The starting design is a 94-residue minibinder set against a DUF4145 domain-containing protein from Lentilactobacillus. All structures and binding outcomes described here come from computational prediction, not from measurement.

Target sequence: MTNVAVDEETLKKIIPHECPICNWPGIQTIIGWTQVHERRNRFRDLENFIVVVTMCEKCQELCSYELPILPNQVIQSANRIIPISNKTIDFPENVTKISERFVDVYNQASKAEEINLNEIAGMGYRKALEILVIDYLLNEKKVDKKTAEKMPLSQLIDKIGNPRISNIAKASAWIGNDESHYFRSNPKYGIKDLKTWIKAFVYYIEMNLSMDEASKLVDGNK

Starting binder sequence: KKKFFFFFGKKISKKIFKKFEKKLKKVLKKMDDKDREKLLKLYKKILKKLKEKGIKVDKNMALIILLDMAQYFRRNKGKFNIEDFLRYVEILVQ

Predicted complex (target, then binder):
Amino acid sequence: MTNVAVDEETLKKIIPHECPICNWPGIQTIIGWTQVHERRNRFRDLENFIVVVTMCEKCQELCSYELPILPNQVIQSANRIIPISNKTIDFPENVTKISERFVDVYNQASKAEEINLNEIAGMGYRKALEILVIDYLLNEKKVDKKTAEKMPLSQLIDKIGNPRISNIAKASAWIGNDESHYFRSNPKYGIKDLKTWIKAFVYYIEMNLSMDEASKLVDGNK
Amino acid sequence: KKKFFFFFGKKISKKIFKKFEKKLKKVLKKMDDKDREKLLKLYKKILKKLKEKGIKVDKNMALIILLDMAQYFRRNKGKFNIEDFLRYVEILVQ
């Protein structure tokens, strides 16, 4: 069986196009890569991998990427980045202003996901959503603090005031929706769906806050 | 006359190697004396353990190990797990 030669051109396509330390969006300079190494995974299967070392041209940080090699000798994207990325996920200014805690918790979940702690990441994203819902409702004066502390999340979501957005938030919540037997028999959501739904809610909030700002300008000119 | 250095069987240009040296000097300069002494002590331990395992580390690899250690030490606020780093370096040098 002929081994696929590891070369720099192939690795350039696979290495992430952003420095995990300084977030500079450039292809990292490949310094070198190791021989193929072997380990057993949690299922006791043999895994082949290499380590690729890069240097960011902007910050000169060294980064290492574990790249798995499949049985057909296809080099995969990085399983693990060493060190863990300092990448931060930014959100619109108005959303950030009303809920810095959401931004913080969302980024914690993202870091957990980056190192394949998927159950912890999922719990983190769900918590971030809860925080954002509550902070938005408090900002809009649709609930007070005492009510928010006592009210179940599903009822808080109903106070958002847009049925389509409330349905997205409910679908994201950890409490299942019993309105369809289809949803009970098959847990369909994963981290990707949860992130998609949080994104929709973020844009809804940003749009509403931006429209409030425009309304203030119009009213103030009169 | 040597314009290149070898690392992982790949030529490293003199220009790239100078960037390593410059970055290392910058990182070490920003460390206080206590942290620098602690880092260099750990570095010597790592090199000693590699030698005990029969792993040969040339001058260029030793420099990159030190830079990687210095960056790791800084990113982890002075906390350093020698056994985790040794396992990583053993993979890296092969």

The binder lies across the target's strands and adjoining loops, using its first strand and helices 1, 3 and 4. Binder Lys23, Arg74 and Arg75 form salt bridges with target Glu61, while binder Phe20, Leu67 and Asp68 surround target Leu62. Binder Phe8 rests along target Gly32 to Thr34, and helix 4 reaches target His37, Phe49 and Ser64. Each mutant is compared with its parent, the best design up to that point.

## Mutant 1

The combined F8I, Q71R and Q94H replacements are predicted to reduce affinity for the target. In the parent, Phe8 covers target Trp33 and Val53, Gln71 hydrogen-bonds to target Gln60, Glu61 and Leu62, and the backbone of Gln94 bonds to target Gln35. The mutant cannot be placed reliably, so the loss is not traceable to one replacement.

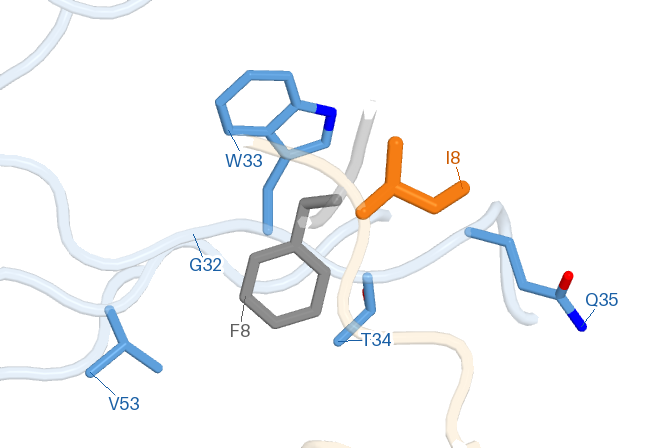
F8I is shown near target Gly32 to Gln35 and Val53, with the old side chain gray, the new one orange and target residues blue. These views use one predicted model apiece and draw its polar contacts as dashes; some don't hold up in repeat predictions, and the text doesn't count them.

## Mutant 2

Introduced together, K10P, I64A and R75A are a setback for predicted binding. Binder Lys10, in a loop, and Arg75, on helix 3, pair with target Glu8 and Glu61 respectively, whereas Ile64 only grazes target Leu62. Neither proline nor alanine can supply those salt bridges, which may explain why no convincing complex emerges.

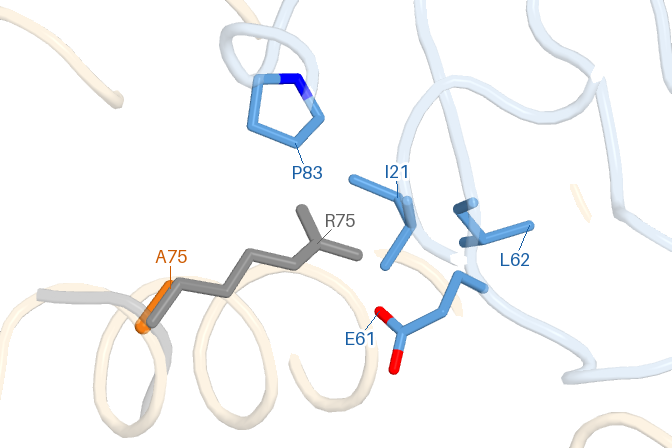
R75A is overlaid on the parent's pose beside target Ile21, Glu61, Leu62 and Pro83.

## Mutant 3

In silico, M61L, D84F and Y88H together should lower affinity. Of the three binder positions, only Tyr88 on helix 4 makes steady contact, hydrogen-bonding to target Ser64 and leaning on target Ile82. The shorter histidine may not reach these partners, although the mutant's placement is uncertain and the other replacements could affect the fold.

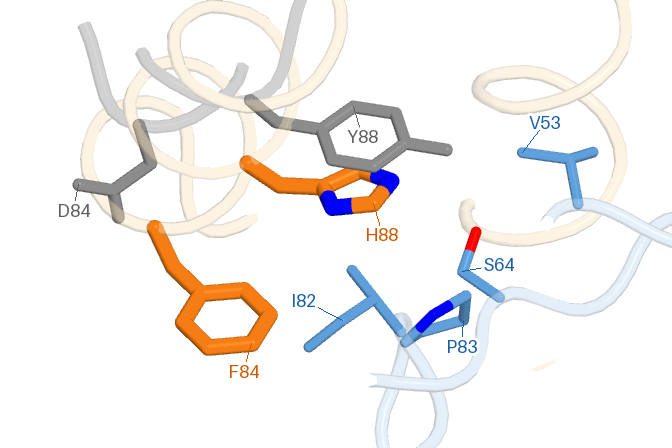
Y88H and D84F are shown with target Val53, Ser64, Ile82 and Pro83.

## Mutant 4

The F20E, R75H and I91N mutant loses predicted affinity. The parent's Phe20 sits against target Ile31, Met55 and Leu62, its Ile91 against target Phe49 and Val51, and its Arg75 pairs with target Glu61. No dependable arrangement is found, plausibly because polar groups now face two hydrophobic patches and histidine is a poor salt-bridge partner.

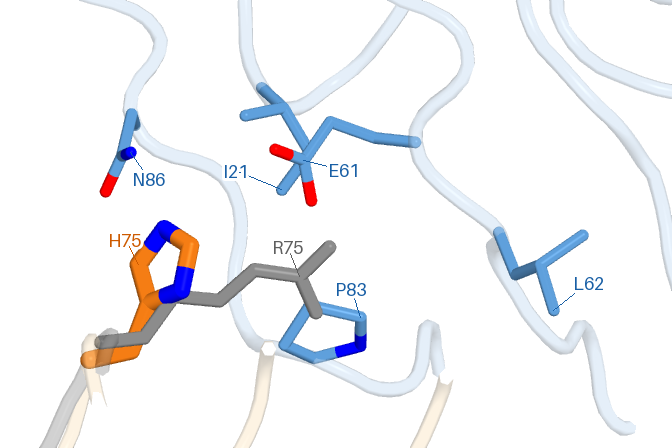
R75H is overlaid on the parent's pose near target Ile21, Glu61, Leu62 and Pro83.

## Mutant 5

The D68E and L92Y replacements reduce modelled affinity. Binder Asp68 on helix 3 touches target Leu62, and Leu92 on helix 4 touches target Val53. Both new side chains are larger and might crowd these sites, but the complex is too poorly defined to confirm this.

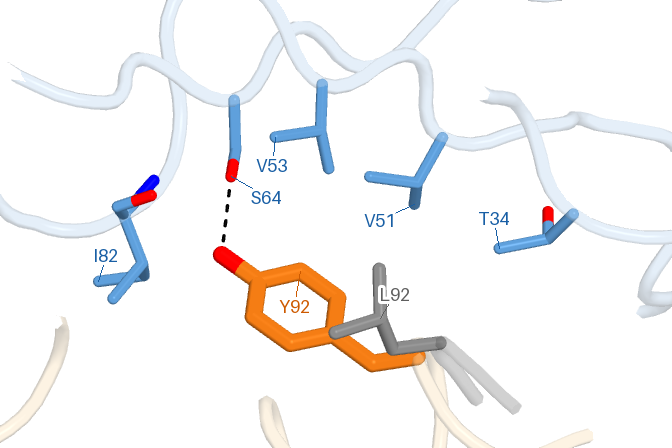
L92Y is shown among target Thr34, Val51, Val53, Ser64 and Ile82.

## Mutant 6

In this binder, K10H, I16M and Q71H are expected to set binding back. Histidine is unlikely to preserve the salt bridge from binder Lys10 to target Glu8, or the hydrogen-bond geometry of Gln71 at target Gln60 to Leu62. Binder Ile16 on helix 1 makes only marginal contact beforehand. The new contacts remain unresolved.

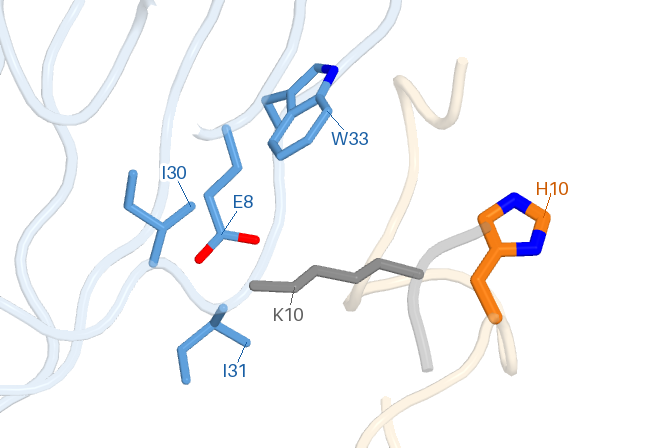
K10H is overlaid on the parent's pose near target Glu8, Ile30, Ile31 and Trp33.

## Mutant 7

By computation, K19H, Y88H and Q94N should lower affinity. In the parent, Lys19 on helix 1 pairs with target Glu57, Tyr88 bonds to target Ser64, and the Gln94 backbone bonds to target Gln35. As in mutant 3, a design carrying Y88H finds no settled position, which casts suspicion on that replacement without isolating it.

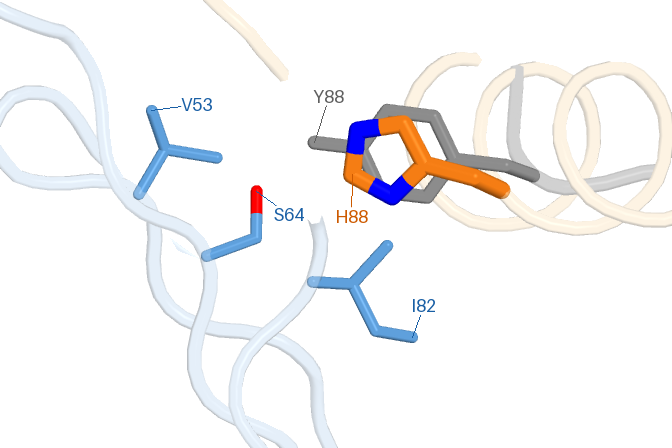
Y88H is shown with target Val53, Ser64 and Ile82.

## Mutant 8

The Q71K and R75K mutant is predicted to lose affinity. Both helix 3 positions engage target Glu61 in the parent, yet two lysines yield no trustworthy complex. Positive charge alone therefore seems insufficient, perhaps because lysine lacks the hydrogen-bond acceptor of glutamine and the broad, planar head of arginine.

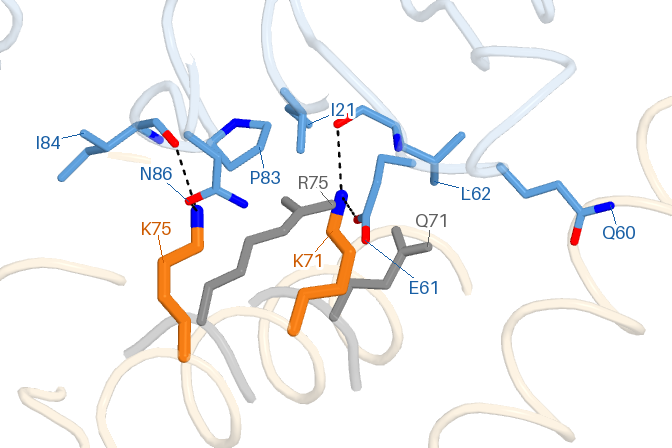
Q71K and R75K are shown near target Ile21, Gln60 to Leu62 and Pro83.

## Mutant 9

The K23L, L67M and R74T replacements reduce computed affinity. They remove two salt bridges to target Glu61, from binder Lys23 and Arg74, and alter the helix 3 leucine that meets target Leu62. The lost charge pairing is a likely cause, though the mutant's own contacts cannot be assigned.

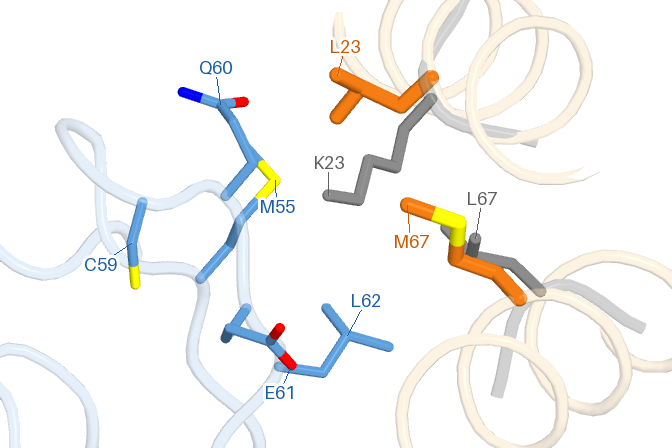
K23L and L67M are shown with target Met55 and Cys59 to Leu62.

## Mutant 10

Introduced together, F7M, F8W and Q71I are a predicted setback for binding. Binder Phe7 has no lasting target contact, while Phe8 lies against target Gly32 to Thr34, where tryptophan may be too bulky. Isoleucine also cannot make the side-chain hydrogen bonds of binder Gln71. Either change could underlie the uncertain placement.

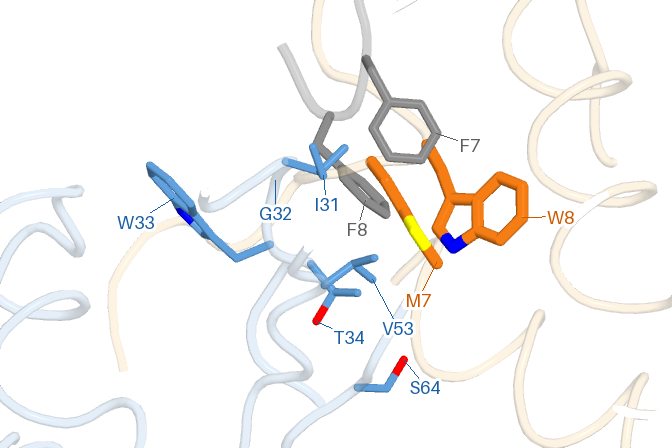
F8W and F7M are overlaid on the parent's pose near target Ile31 to Thr34 and Val53.

## Mutant 11

In silico, K10H with F20Y should lower affinity. The first replacement removes the lysine paired with target Glu8, and the second adds a hydroxyl to the helix 1 ring facing target Ile31, Met55 and Leu62. Burying that hydroxyl could be costly, but there is no reliable model against which to check this.

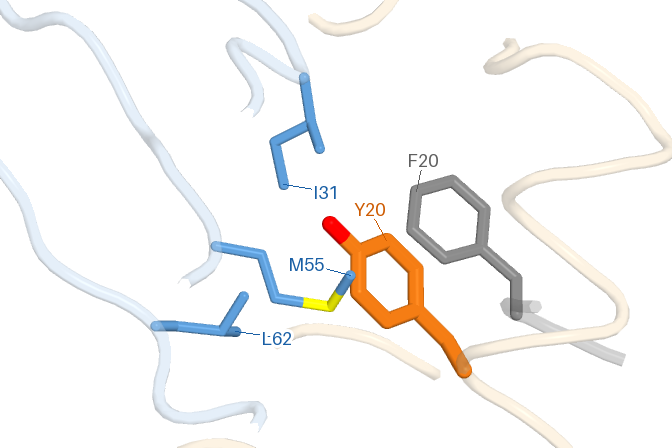
F20Y is shown with target Ile31, Met55 and Leu62.

## Mutant 12

The F8E and K10A mutant roughly keeps its predicted affinity. Binder position 8 exchanges its aromatic packing for a backbone-to-backbone hydrogen bond with target Trp33. Binder position 10 gives up its salt bridge to target Glu8 and rests on the same tryptophan. The new contacts may offset the losses, suggesting that this segment can engage in more than one way. The starting design remains the parent.

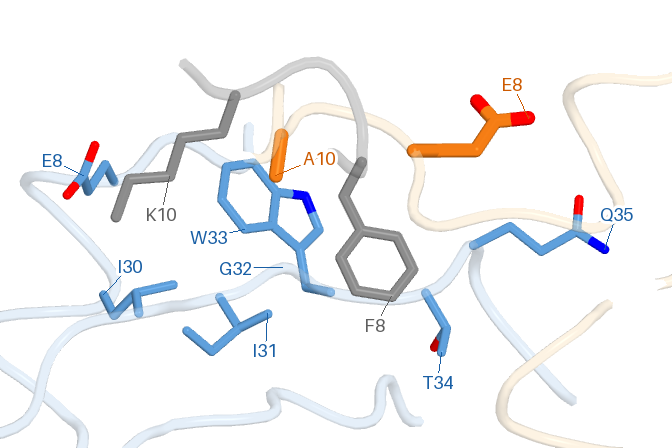
F8E and K10A are shown with target Glu8 and Ile30 to Gln35.

## Mutant 13

The Y72E, K79N and I91T replacements enhance predicted affinity. On helix 3, Glu72 lies against target Pro83, whereas the tyrosine has no steady partner. Binder loop position 79 makes no lasting contact in either form. On helix 4, the smaller Thr91 lets go of target Val51 but retains the backbone hydrogen bond to target His37 and the packing on His37 and Phe49.

Nearby, binder Gln71 gains packing against target Leu62, and binder Arg75 gains a hydrogen bond to that residue's backbone. Helix 3 may thus be better seated, although no single replacement can be credited. This mutant becomes the parent.

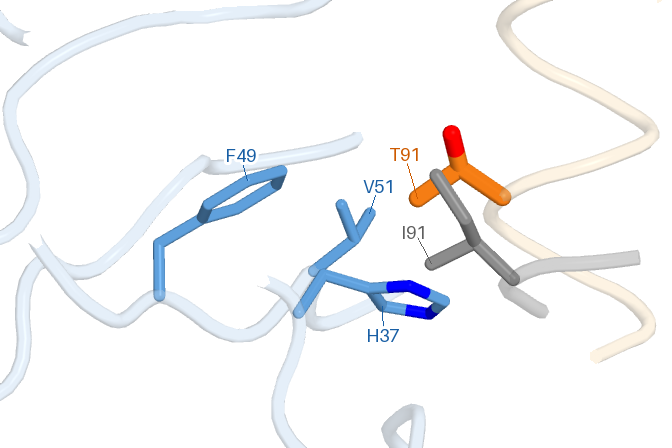
I91T is shown with target His37, Phe49 and Val51.

## Mutant 14

Introduced into the new parent, F8S, K19M and Q71I are a large setback for predicted binding. They remove the binder ring that now lies on target Thr34 and Gln35, the salt bridge to target Glu57, and the amide bonded to the backbone of target Leu62. Disturbing three separate sites may be why no credible complex results.

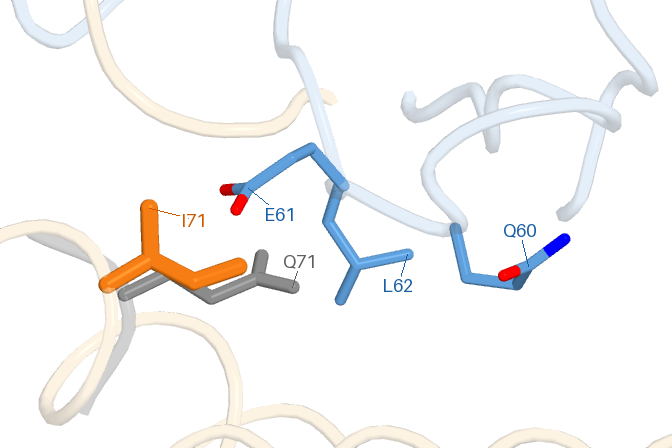
Q71I is overlaid on the parent's pose beside target Gln60, Glu61 and Leu62.

## Mutant 15

By computation, F4L, F8L and T91S should lower affinity sharply. Binder Phe4 is a loop residue without steady target contact, while Phe8 meets target Thr34 and Gln35, and Thr91 meets target His37 and Phe49. All three side chains shrink, possibly loosening the interface or the fold, but the binding geometry is too uncertain to say which.

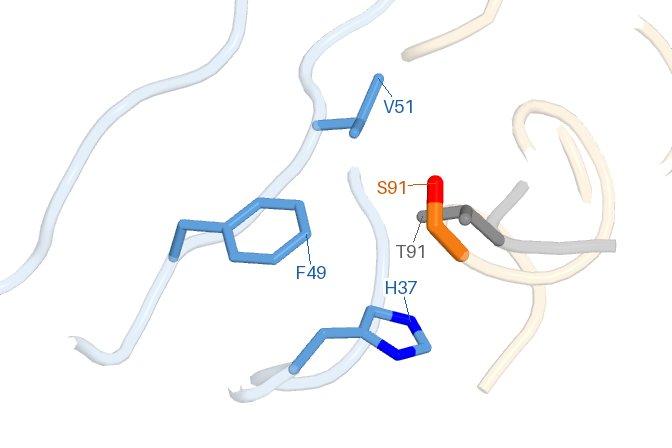
T91S is overlaid on the parent's pose beside target His37, Phe49 and Val51.

## Mutant 16

The F7Q and K10N mutant gains substantially in predicted affinity. The parent's Phe7 lies against target Trp33, and Gln7 keeps this contact while adding a backbone-to-backbone hydrogen bond. The parent's Lys10 pairs with target Glu8 and contacts target Ile30 and Ile31, whereas Asn10 hydrogen-bonds to Glu8 through both backbone and side chain.

Binder Phe6 now covers target Gly32, Trp33 and Val53, while binder Lys19 and Gln71 lose their packing on target Met55 and Leu62 respectively. The gain plausibly reflects better pairing between binder and target strands, though the two replacements are not tested separately. Both are retained.

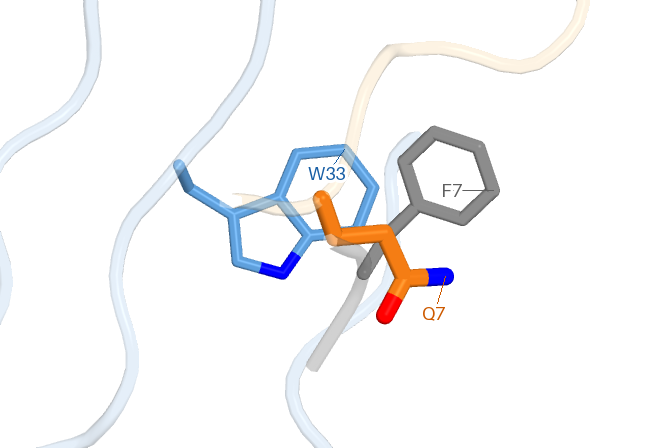
F7Q is shown beside target Trp33, with the previous binder laid onto the new pose.

## Final design and target preferences

Mutant 16 is the best design overall. It carries F7Q, K10N, Y72E, K79N and I91T and is predicted to bind far better than the starting design, with moderate confidence in the modelled interface.

Final binder sequence: KKKFFFQFGNKISKKIFKKFEKKLKKVLKKMDDKDREKLLKLYKKILKKLKEKGIKVDKNMALIILLDMAQEFRRNKGNFNIEDFLRYVETLVQ

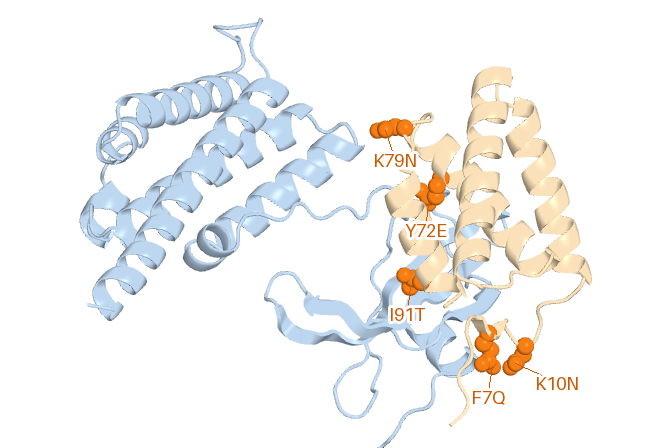
The final complex is shown with the target pale blue, the binder pale orange and side chains that differ from the start as orange spheres.

The predictions favor a binder that pairs with the target's strand, here through backbone hydrogen bonds from binder Phe5, Gln7 and Gly9 to target Gln35, Trp33 and Ile31. Neutral amides at binder positions 7 and 10 suit this arrangement, with Phe6 providing the aromatic cover first supplied by Phe8.

They also favor binder Lys23, Arg74 and Arg75 around target Glu61, Lys19 opposite target Glu57, and Gln71 bonded to the target backbone at Gln60 and Leu62. The target's Ile31, Met55 and Leu62 patch suits nonpolar partners such as binder Phe20 and Leu67. Binder Glu72 and Phe85 cover target Pro83 and Ile84, Tyr88 offers a hydrogen bond to target Ser64, and threonine suffices at position 91.

Because every mutant combines replacements, the cautions are inferences. The predictions argue against replacing binder Gln71 or Arg75, even with lysine, stripping positive charge from around target Glu61, adding polarity at binder position 20, or shortening binder Tyr88 to histidine.